Interviewer: The target is a bacterial DUF4437 domain-containing protein: MSAKTLLVAATTLVLSPCLAAEPLAGNRYVPADKLPWYKEAPDLPVQLAPLWGDRAKGEGGTLLRTPGGFDSGLHNHTADYWAVVIEGEWRHWVPSTGEGKGVVLKPGAHWTQIKDQWHQDACVSKIPCTIFLFNRDPYVTHFPK

The starting antibody Fv, with heavy (HC) and light (LC) chains each numbered sequentially, is: VH: QVQLQESGPGLVKPSETLSLTCTVSGFPVTLFNLHWVRQAPGKGLEWLGVIDPYGDTFYNTPFTSRLTISVDTSKNQFSLKLSSVTAADTAVYYCARSRFNALEHWGQGTLVTVSS VL: EIVLTQSPDFQSVTPKEKVTITCRASQSISYFLHWYQQKPDQSPKLLIKHITVLQSGIPSRFSGSGSGTDFTLTINSLEAEDAATYYCQQINFNSSTFGQGTKLEIK

The predicted pose of the binder on its target:
Amino acid sequence: MSAKTLLVAATTLVLSPCLAAEPLAGNRYVPADKLPWYKEAPDLPVQLAPLWGDRAKGEGGTLLRTPGGFDSGLHNHTADYWAVVIEGEWRHWVPSTGEGKGVVLKPGAHWTQIKDQWHQDACVSKIPCTIFLFNRDPYVTHFPK
Amino acid sequence: QVQLQESGPGLVKPSETLSLTCTVSGFPVTLFNLHWVRQAPGKGLEWLGVIDPYGDTFYNTPFTSRLTISVDTSKNQFSLKLSSVTAADTAVYYCARSRFNALEHWGQGTLVTVSS
Amino acid sequence: EIVLTQSPDFQSVTPKEKVTITCRASQSISYFLHWYQQKPDQSPKLLIKHITVLQSGIPSRFSGSGSGTDFTLTINSLEAEDAATYYCQQINFNSSTFGQGTKLEIK
Repeated sequence: MSAKTLLVAATTLVLSPCLAAEPLAGNRYVPADKLPWYKEAPDLPVQLAPLWGDRAKGEGGTLLRTPGGFDSGLHNHTADYWAVVIEGEWRHWVPSTGEGKGVVLKPGAHWTQIKDQWHQDACVSKIPCTIFLFNRDPYVTHFPK
Repeated sequence: QVQLQESGPGLVKPSETLSLTCTVSGFPVTLFNLHWVRQAPGKGLEWLGVIDPYGDTFYNTPFTSRLTISVDTSKNQFSLKLSSVTAADTAVYYCARSRFNALEHWGQGTLVTVSS
Repeated sequence: EIVLTQSPDFQSVTPKEKVTITCRASQSISYFLHWYQQKPDQSPKLLIKHITVLQSGIPSRFSGSGSGTDFTLTINSLEAEDAATYYCQQINFNSSTFGQGTKLEIK
């Protein structure tokens, strides 16, 4: 038995810790009126349209839409997210730190939210708000009981 | 169980400040939007204002110069102060908690009479 | 601001009848319109939220409908315990108004 053979086997193990994102199988084009909007719950005034991925299980890009005047109340998520306003005017703020106080996010504006941090959102326009949201890790929302 | 309970003086003299406290149980005041609503005897419901978990307030327009809503996190309470009261401010005052803009939980209400 | 006008102000009703209460808004309301029931000497109770969504624990004889400026609360088979005053409400993140109320009485 040779110690030299064991060193070759150890090199193979280095390839397991990091996975690249899966390549796209091809280009996809979805007109806005064909986006797959759905509600997660009948009494939740939020609609989602997944663009790619399943955000509850891993990386995903999602459109989120609310009526004008929507107020989320305080909540958090299990994952960091990156967001852009597509339509309407949005507020996002973190009560515990004061971040985002007084800021109105208009179409094209960007913000981020760290995981597990309690925050609040509102659609402050009369027209509906649409948000693009990107997450890398499984994304689950918690509200206070 | 989620519960809200109003307390304060039942009688307030004209020109003085009406001061009420809502004591909540089953949730921290810091986690929800909290409202005051009133109802004059024999009349309908009137929304007064809201305080959010951040401490920001929004008041119904006729009350902006007289109304203050505040929170005391150490006592798990939020409060209403209405200055310069008149007989027109005689009402049952309710505190309430909202979720997704709907007022799902209400206190039992407390009558405040403004009288000499 | 948005004024909500309910009709009728008062209605005397017989058990098992279908009852319809309307709420008309001075401006279009997109989603956050709610209905509350208030029995004598009690606090209001949420019946219907978001125009059509029945609150947990509310009997299925209650339903809500409408859009734009015209909204309706329906009680399909009135029961004696439904004698109460009913309020519509519009609300957003920073403002709210209630309708003037509709009182239902038996007989």

Designer: All structures and outcomes here are computed predictions, untested by experiment.

Interviewer: In the first trial, are HC R99V and HC N101K likely to harm binding?

Designer: Yes, they are predicted to be very harmful. In the parent, these CDR-H3 residues hydrogen-bond to the target backbone, HC R99 at P144 and HC N101 at G69 and D71. Valine's side chain cannot do that and lysine may be too long, but the variant's placement is uncertain.

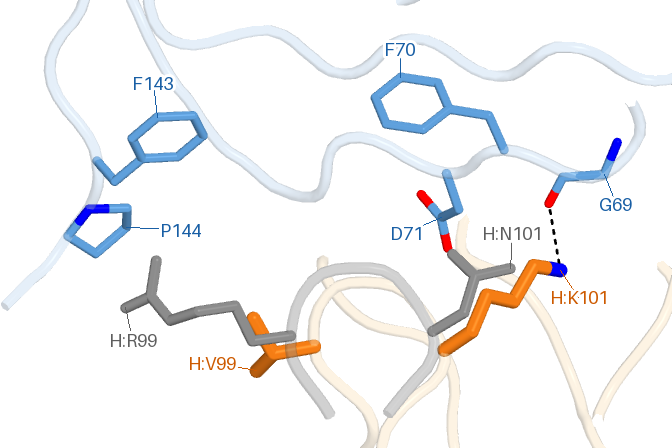
HC N101K and R99V near target G69, D71 and P144, with old side chains gray, new ones orange and target residues blue. The close-ups each come from a single predicted structure, whose polar contacts are dashed; only those that persist from model to model count as bonds in the text.

Interviewer: Should I expect LC S30V with LC F32D to leave binding intact, or change it?

Designer: Expect a large change for the worse. In CDR-L1, LC S30 only grazes the target, while LC F32 rests against target P45, P67, G69 and F70. Aspartate probably suits that nonpolar patch poorly, though no reliable structure shows this.

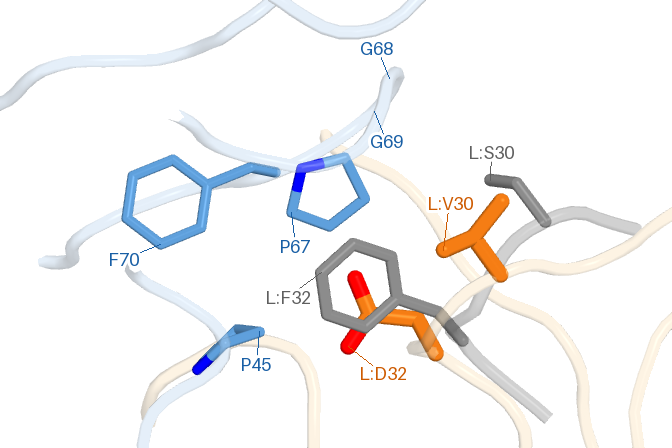
LC F32D and S30V near target P45, P67 and F70.

Interviewer: Imagine the parent with HC N101D and LC Y31R. How would its affinity compare?

Designer: Predicted affinity is far lower, and the geometry is unclear. Aspartate lacks asparagine's hydrogen-bond donor and brings negative charge toward target D71. LC Y31 hydrogen-bonds to target K39, which might repel arginine.

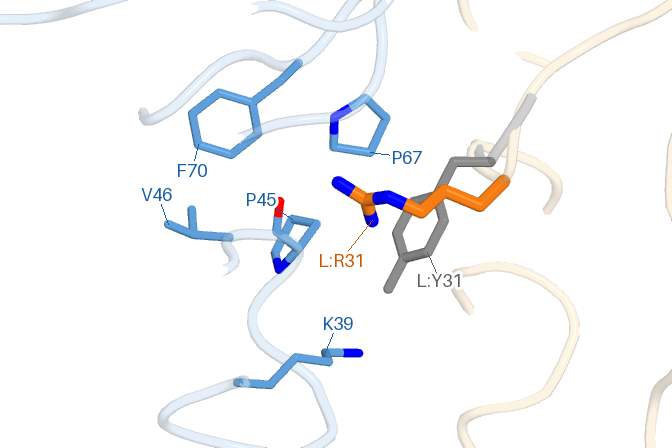
LC Y31R, laid onto the parent's pose, near target K39, P45 and P67.

Interviewer: Is the variant with HC F100Y and LC F32Y predicted to bind more strongly?

Designer: No, far more weakly. HC F100 nestles against target L44, P45, S72 and F143, sharing P45 with LC F32. An added hydroxyl may be hard to accommodate at either position, but the new contacts are uncertain.

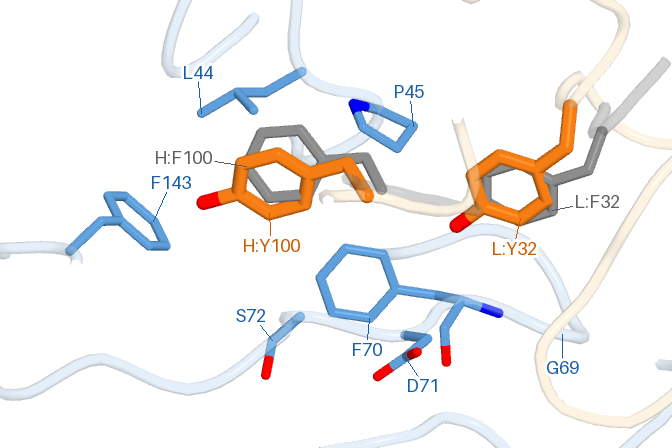
HC F100Y and LC F32Y near target L44, P45, F70 and F143.

Interviewer: Are HC Y54F and HC F100L likely to be harmful?

Designer: Yes, predicted binding is far worse, with no dependable pose. HC Y54, in CDR-H2, hydrogen-bonds to the backbone of target G98, and phenylalanine lacks its hydroxyl. Leucine may also cover less of the surface under HC F100. I cannot separate the effects.

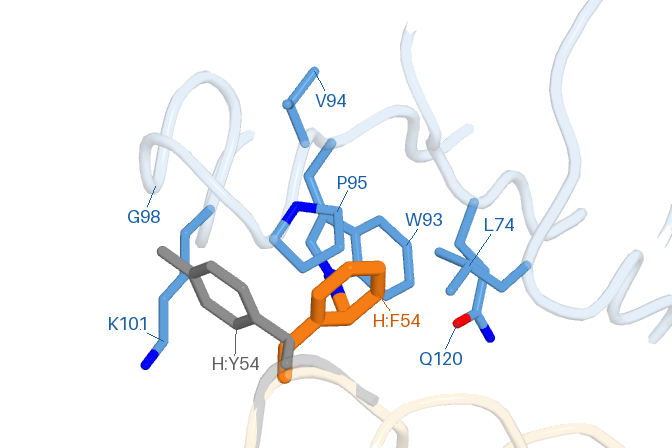
HC Y54F near target W93, P95 and G98.

Interviewer: Would LC F32S with LC H50K leave binding intact?

Designer: No, it is predicted to weaken greatly. Both original rings touch target P45, the histidine from CDR-L2. A small serine and a charged lysine plausibly cover that proline poorly, although where they settle is unclear.

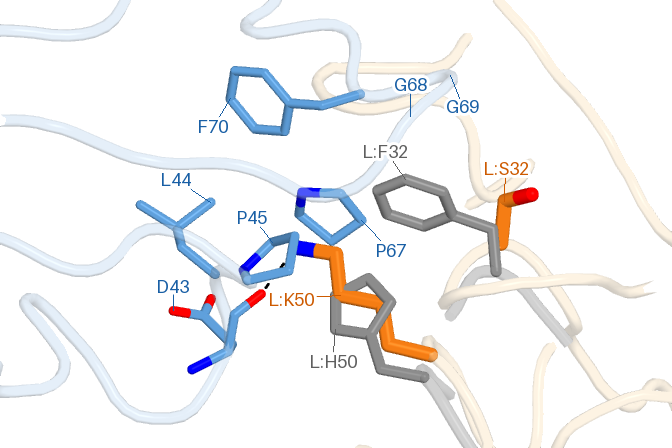
LC F32S and H50K near target P45, P67 and F70.

Interviewer: How would affinity compare with HC F100Y and LC H50T?

Designer: It is computed to be far lower. Both substitutions again alter rings around target P45. Without a trustworthy pose, I can only infer that this patch is sensitive to shape and polarity.

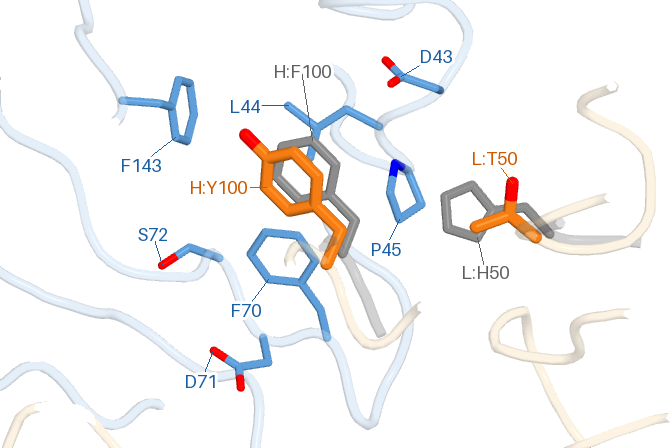
HC F100Y and LC H50T near target L44, P45 and F143.

Interviewer: Is HC F27K with HC Y54F predicted to bind more strongly?

Designer: No, more weakly. HC F27, in CDR-H1, just brushes target K145, so lysine could bring like charges together, while HC Y54F again removes a hydroxyl. The modelled complex is too uncertain to support either explanation.

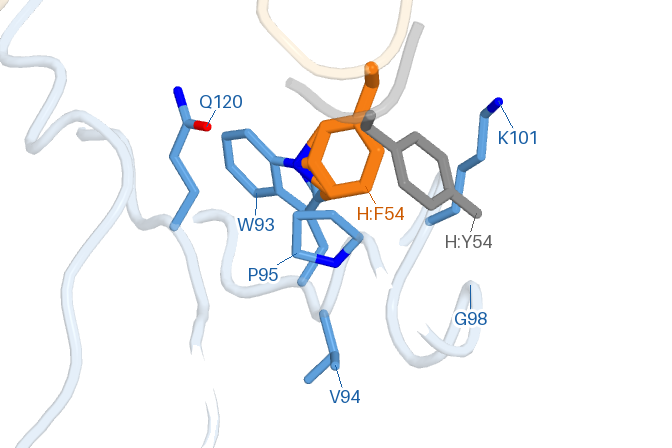
HC Y54F near target W93, G98 and K101.

Interviewer: Are HC R99N and LC F93Y likely to hurt binding?

Designer: Yes, the prediction is worse, with the placement unresolved. Asparagine may fall short of target P144. LC F93, in CDR-L3, bonds backbone to backbone with target G69 and lies against D71, A122 and V124. Tyrosine could keep that bond, but adds polarity near nonpolar side chains.

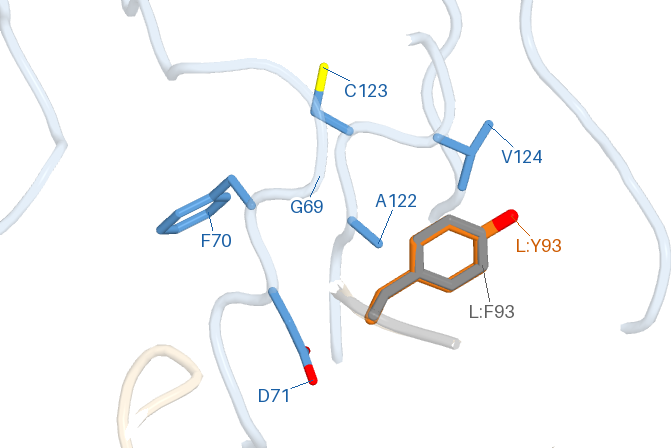
LC F93Y near target G69, D71, A122 and V124.

Interviewer: Should I expect HC Y54G alone to change binding?

Designer: Yes, predicted binding improves greatly, and this becomes the parent. Tyrosine contacts target W93, V94, P95, G98 and K101, whereas glycine merely skims P95 and K101. However, HC P53 now meets target P95, and LC S30 hydrogen-bonds to the backbone of target G68. Removing the ring, or freeing the loop's backbone, may let the antibody seat better.

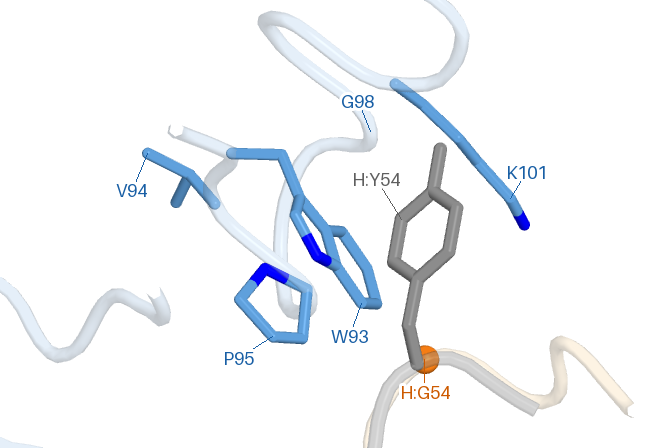
HC Y54G near target W93, P95, G98 and K101.

Interviewer: Imagine adding HC D56E and LC V53Q to that parent. How would affinity compare?

Designer: Predicted affinity is higher, and both are carried forward. The longer glutamate moves its salt bridge from target K101 to R91. In CDR-L2, glutamine hydrogen-bonds to the backbone of target P42, which valine hardly reaches. HC D52 also gains a hydrogen bond to target W93. Extra reach may help at either position.

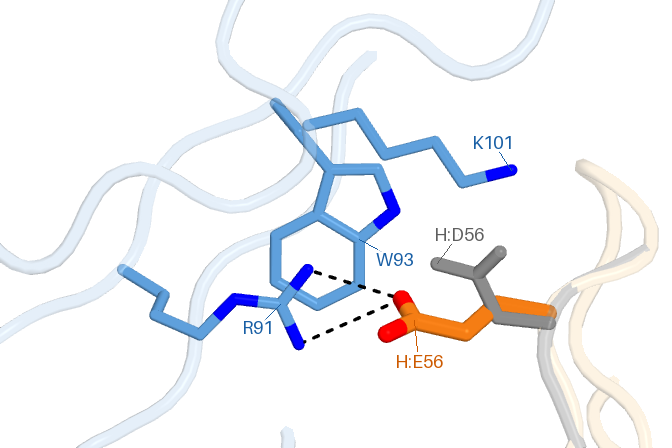
HC D56E near target R91, W93 and K101.

Interviewer: Is the HC N101H variant predicted to bind more strongly?

Designer: No, far more weakly. Histidine keeps the hydrogen bonds to the target backbone at G69 and D71, but leans on D71 instead of F70. Although HC P53 gains target Q120, HC D52, LC H50 and LC F93 lose contacts with target W93, P45 and D71, respectively. The larger ring seems to displace its surroundings.

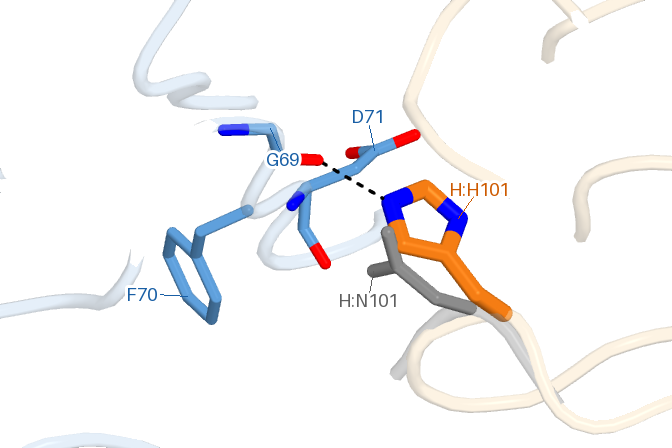
HC N101H near target G69, F70 and D71.

Interviewer: Are HC D52L and LC N92S likely to be harmful?

Designer: No, they are predicted to be beneficial, and both join the parent. Leucine trades aspartate's hydrogen bond to target W93 for nonpolar contact, which may suit the broad indole ring. Serine keeps little of asparagine's contact with target G69. Neither substitution can take sole credit.

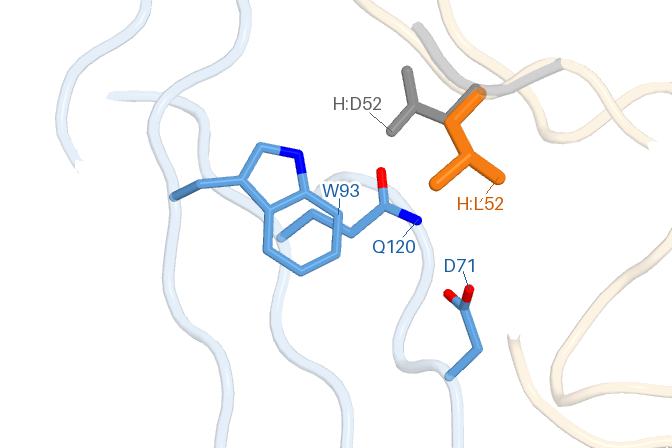
HC D52L near target D71, W93 and Q120.

Interviewer: Should LC Y31V leave binding intact, or change it?

Designer: Predicted binding is about the same, and the parent stays. Valine retains target P67 but gives up P45 and the hydrogen bond to K39, suggesting those tyrosine contacts add little overall.

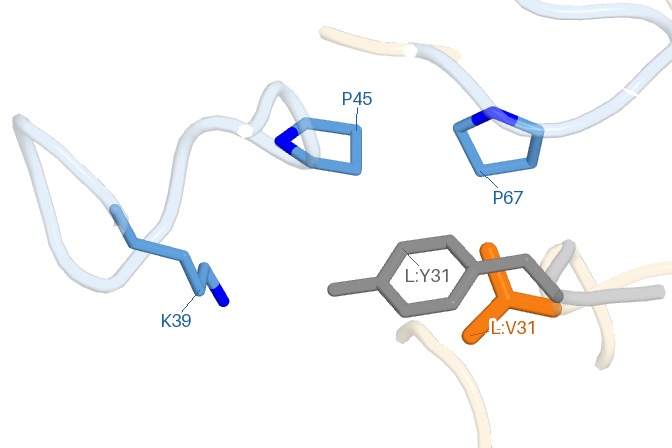
LC Y31V near target K39, P45 and P67.

Interviewer: Picture the parent with HC P53V and HC F100K. What happens to affinity?

Designer: Computed affinity is far lower. Valine preserves proline's contacts with target L74 and P95. Phenylalanine spans target D43, L44, P45, S72 and F143, while lysine keeps only L44. The parent's salt bridge between HC R99 and target D43 also disappears. I suspect the lost ring, though this trial does not isolate it.

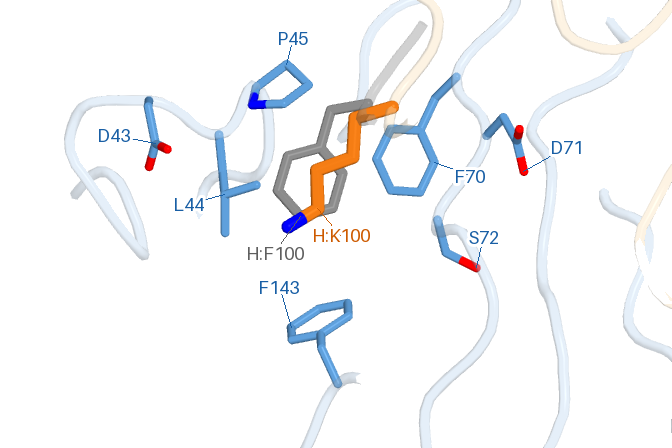
HC F100K near target D43, L44, P45 and F143.

Interviewer: Is HC P53Q with HC E56Q predicted to bind more strongly?

Designer: No, far more weakly. HC Q53 keeps target L74 and P95 and adds a hydrogen bond to Q120, but HC Q56 reduces the salt bridge with target R91 to a hydrogen bond. HC R99, HC N101 and LC F93 also lose contacts. Losing the charge, proline's rigidity or both could be responsible.

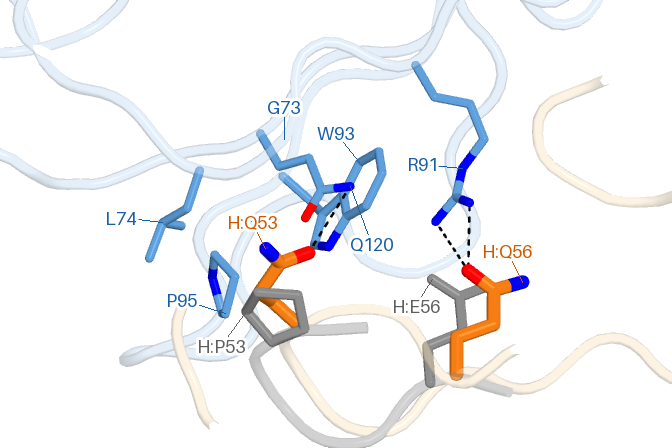
HC P53Q and E56Q near target L74, R91, P95 and Q120.

Interviewer: Are HC R99W and LC Q53I likely to harm binding?

Designer: No, the prediction is roughly neutral, so the parent stays. Tryptophan exchanges the salt bridge with target D43 for contact with F143. Isoleucine gives up the hydrogen bond to target P42 and sits against D43. New packing may offset the lost polar interactions.

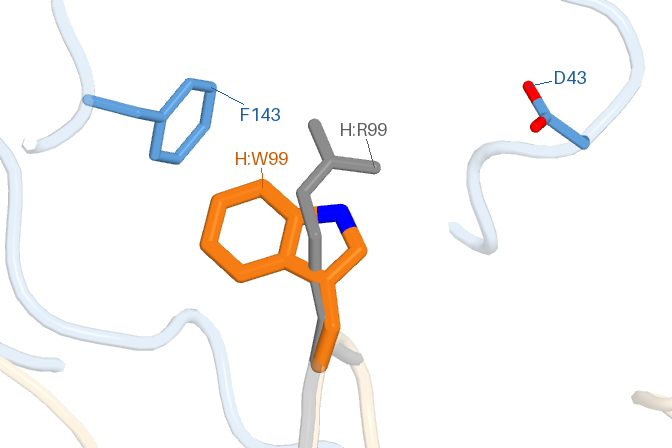
HC R99W near target D43 and F143.

Interviewer: Which design ranks best overall?

Designer: The one carrying HC D52L, Y54G and D56E with LC V53Q and N92S, predicted to bind far better than the start, with a confidently modelled interface: VH: QVQLQESGPGLVKPSETLSLTCTVSGFPVTLFNLHWVRQAPGKGLEWLGVILPGGETFYNTPFTSRLTISVDTSKNQFSLKLSSVTAADTAVYYCARSRFNALEHWGQGTLVTVSS VL: EIVLTQSPDFQSVTPKEKVTITCRASQSISYFLHWYQQKPDQSPKLLIKHITQLQSGIPSRFSGSGSGTDFTLTINSLEAEDAATYYCQQISFNSSTFGQGTKLEIK

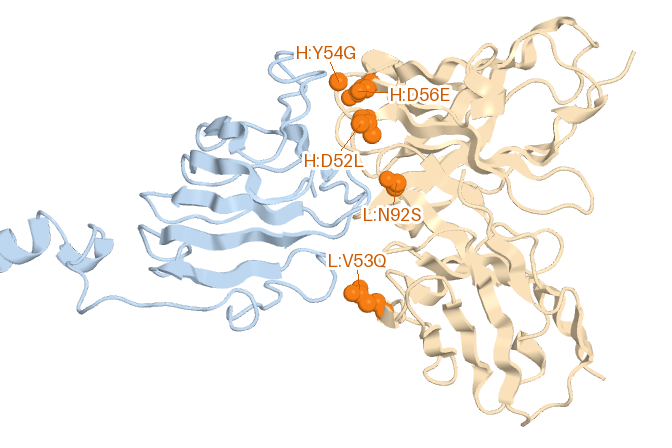
The final complex, with the target pale blue, the binder pale orange and side chains that differ from the start as orange spheres.

Interviewer: What does this target want from a binder?

Designer: The predictions favor phenylalanines at HC 100 and LC 32 around target P45, and a compact asparagine at HC 101 bonding to the target backbone at G69 and D71, with LC F93 alongside. In CDR-H2, they favor leucine at HC 52 against target W93, proline at HC 53, glycine at HC 54 and glutamate at HC 56 reaching target R91. LC 31 tolerates valine, and HC 99 and LC 53 accept tryptophan and isoleucine together.

They argue against bulk at HC 54, larger or charged residues at HC 101, and polar replacements for the phenylalanines around target P45, even tyrosine. The preferences for HC G54 and for HC N101 over histidine rest on single substitutions; most others come from pairs and are less certain.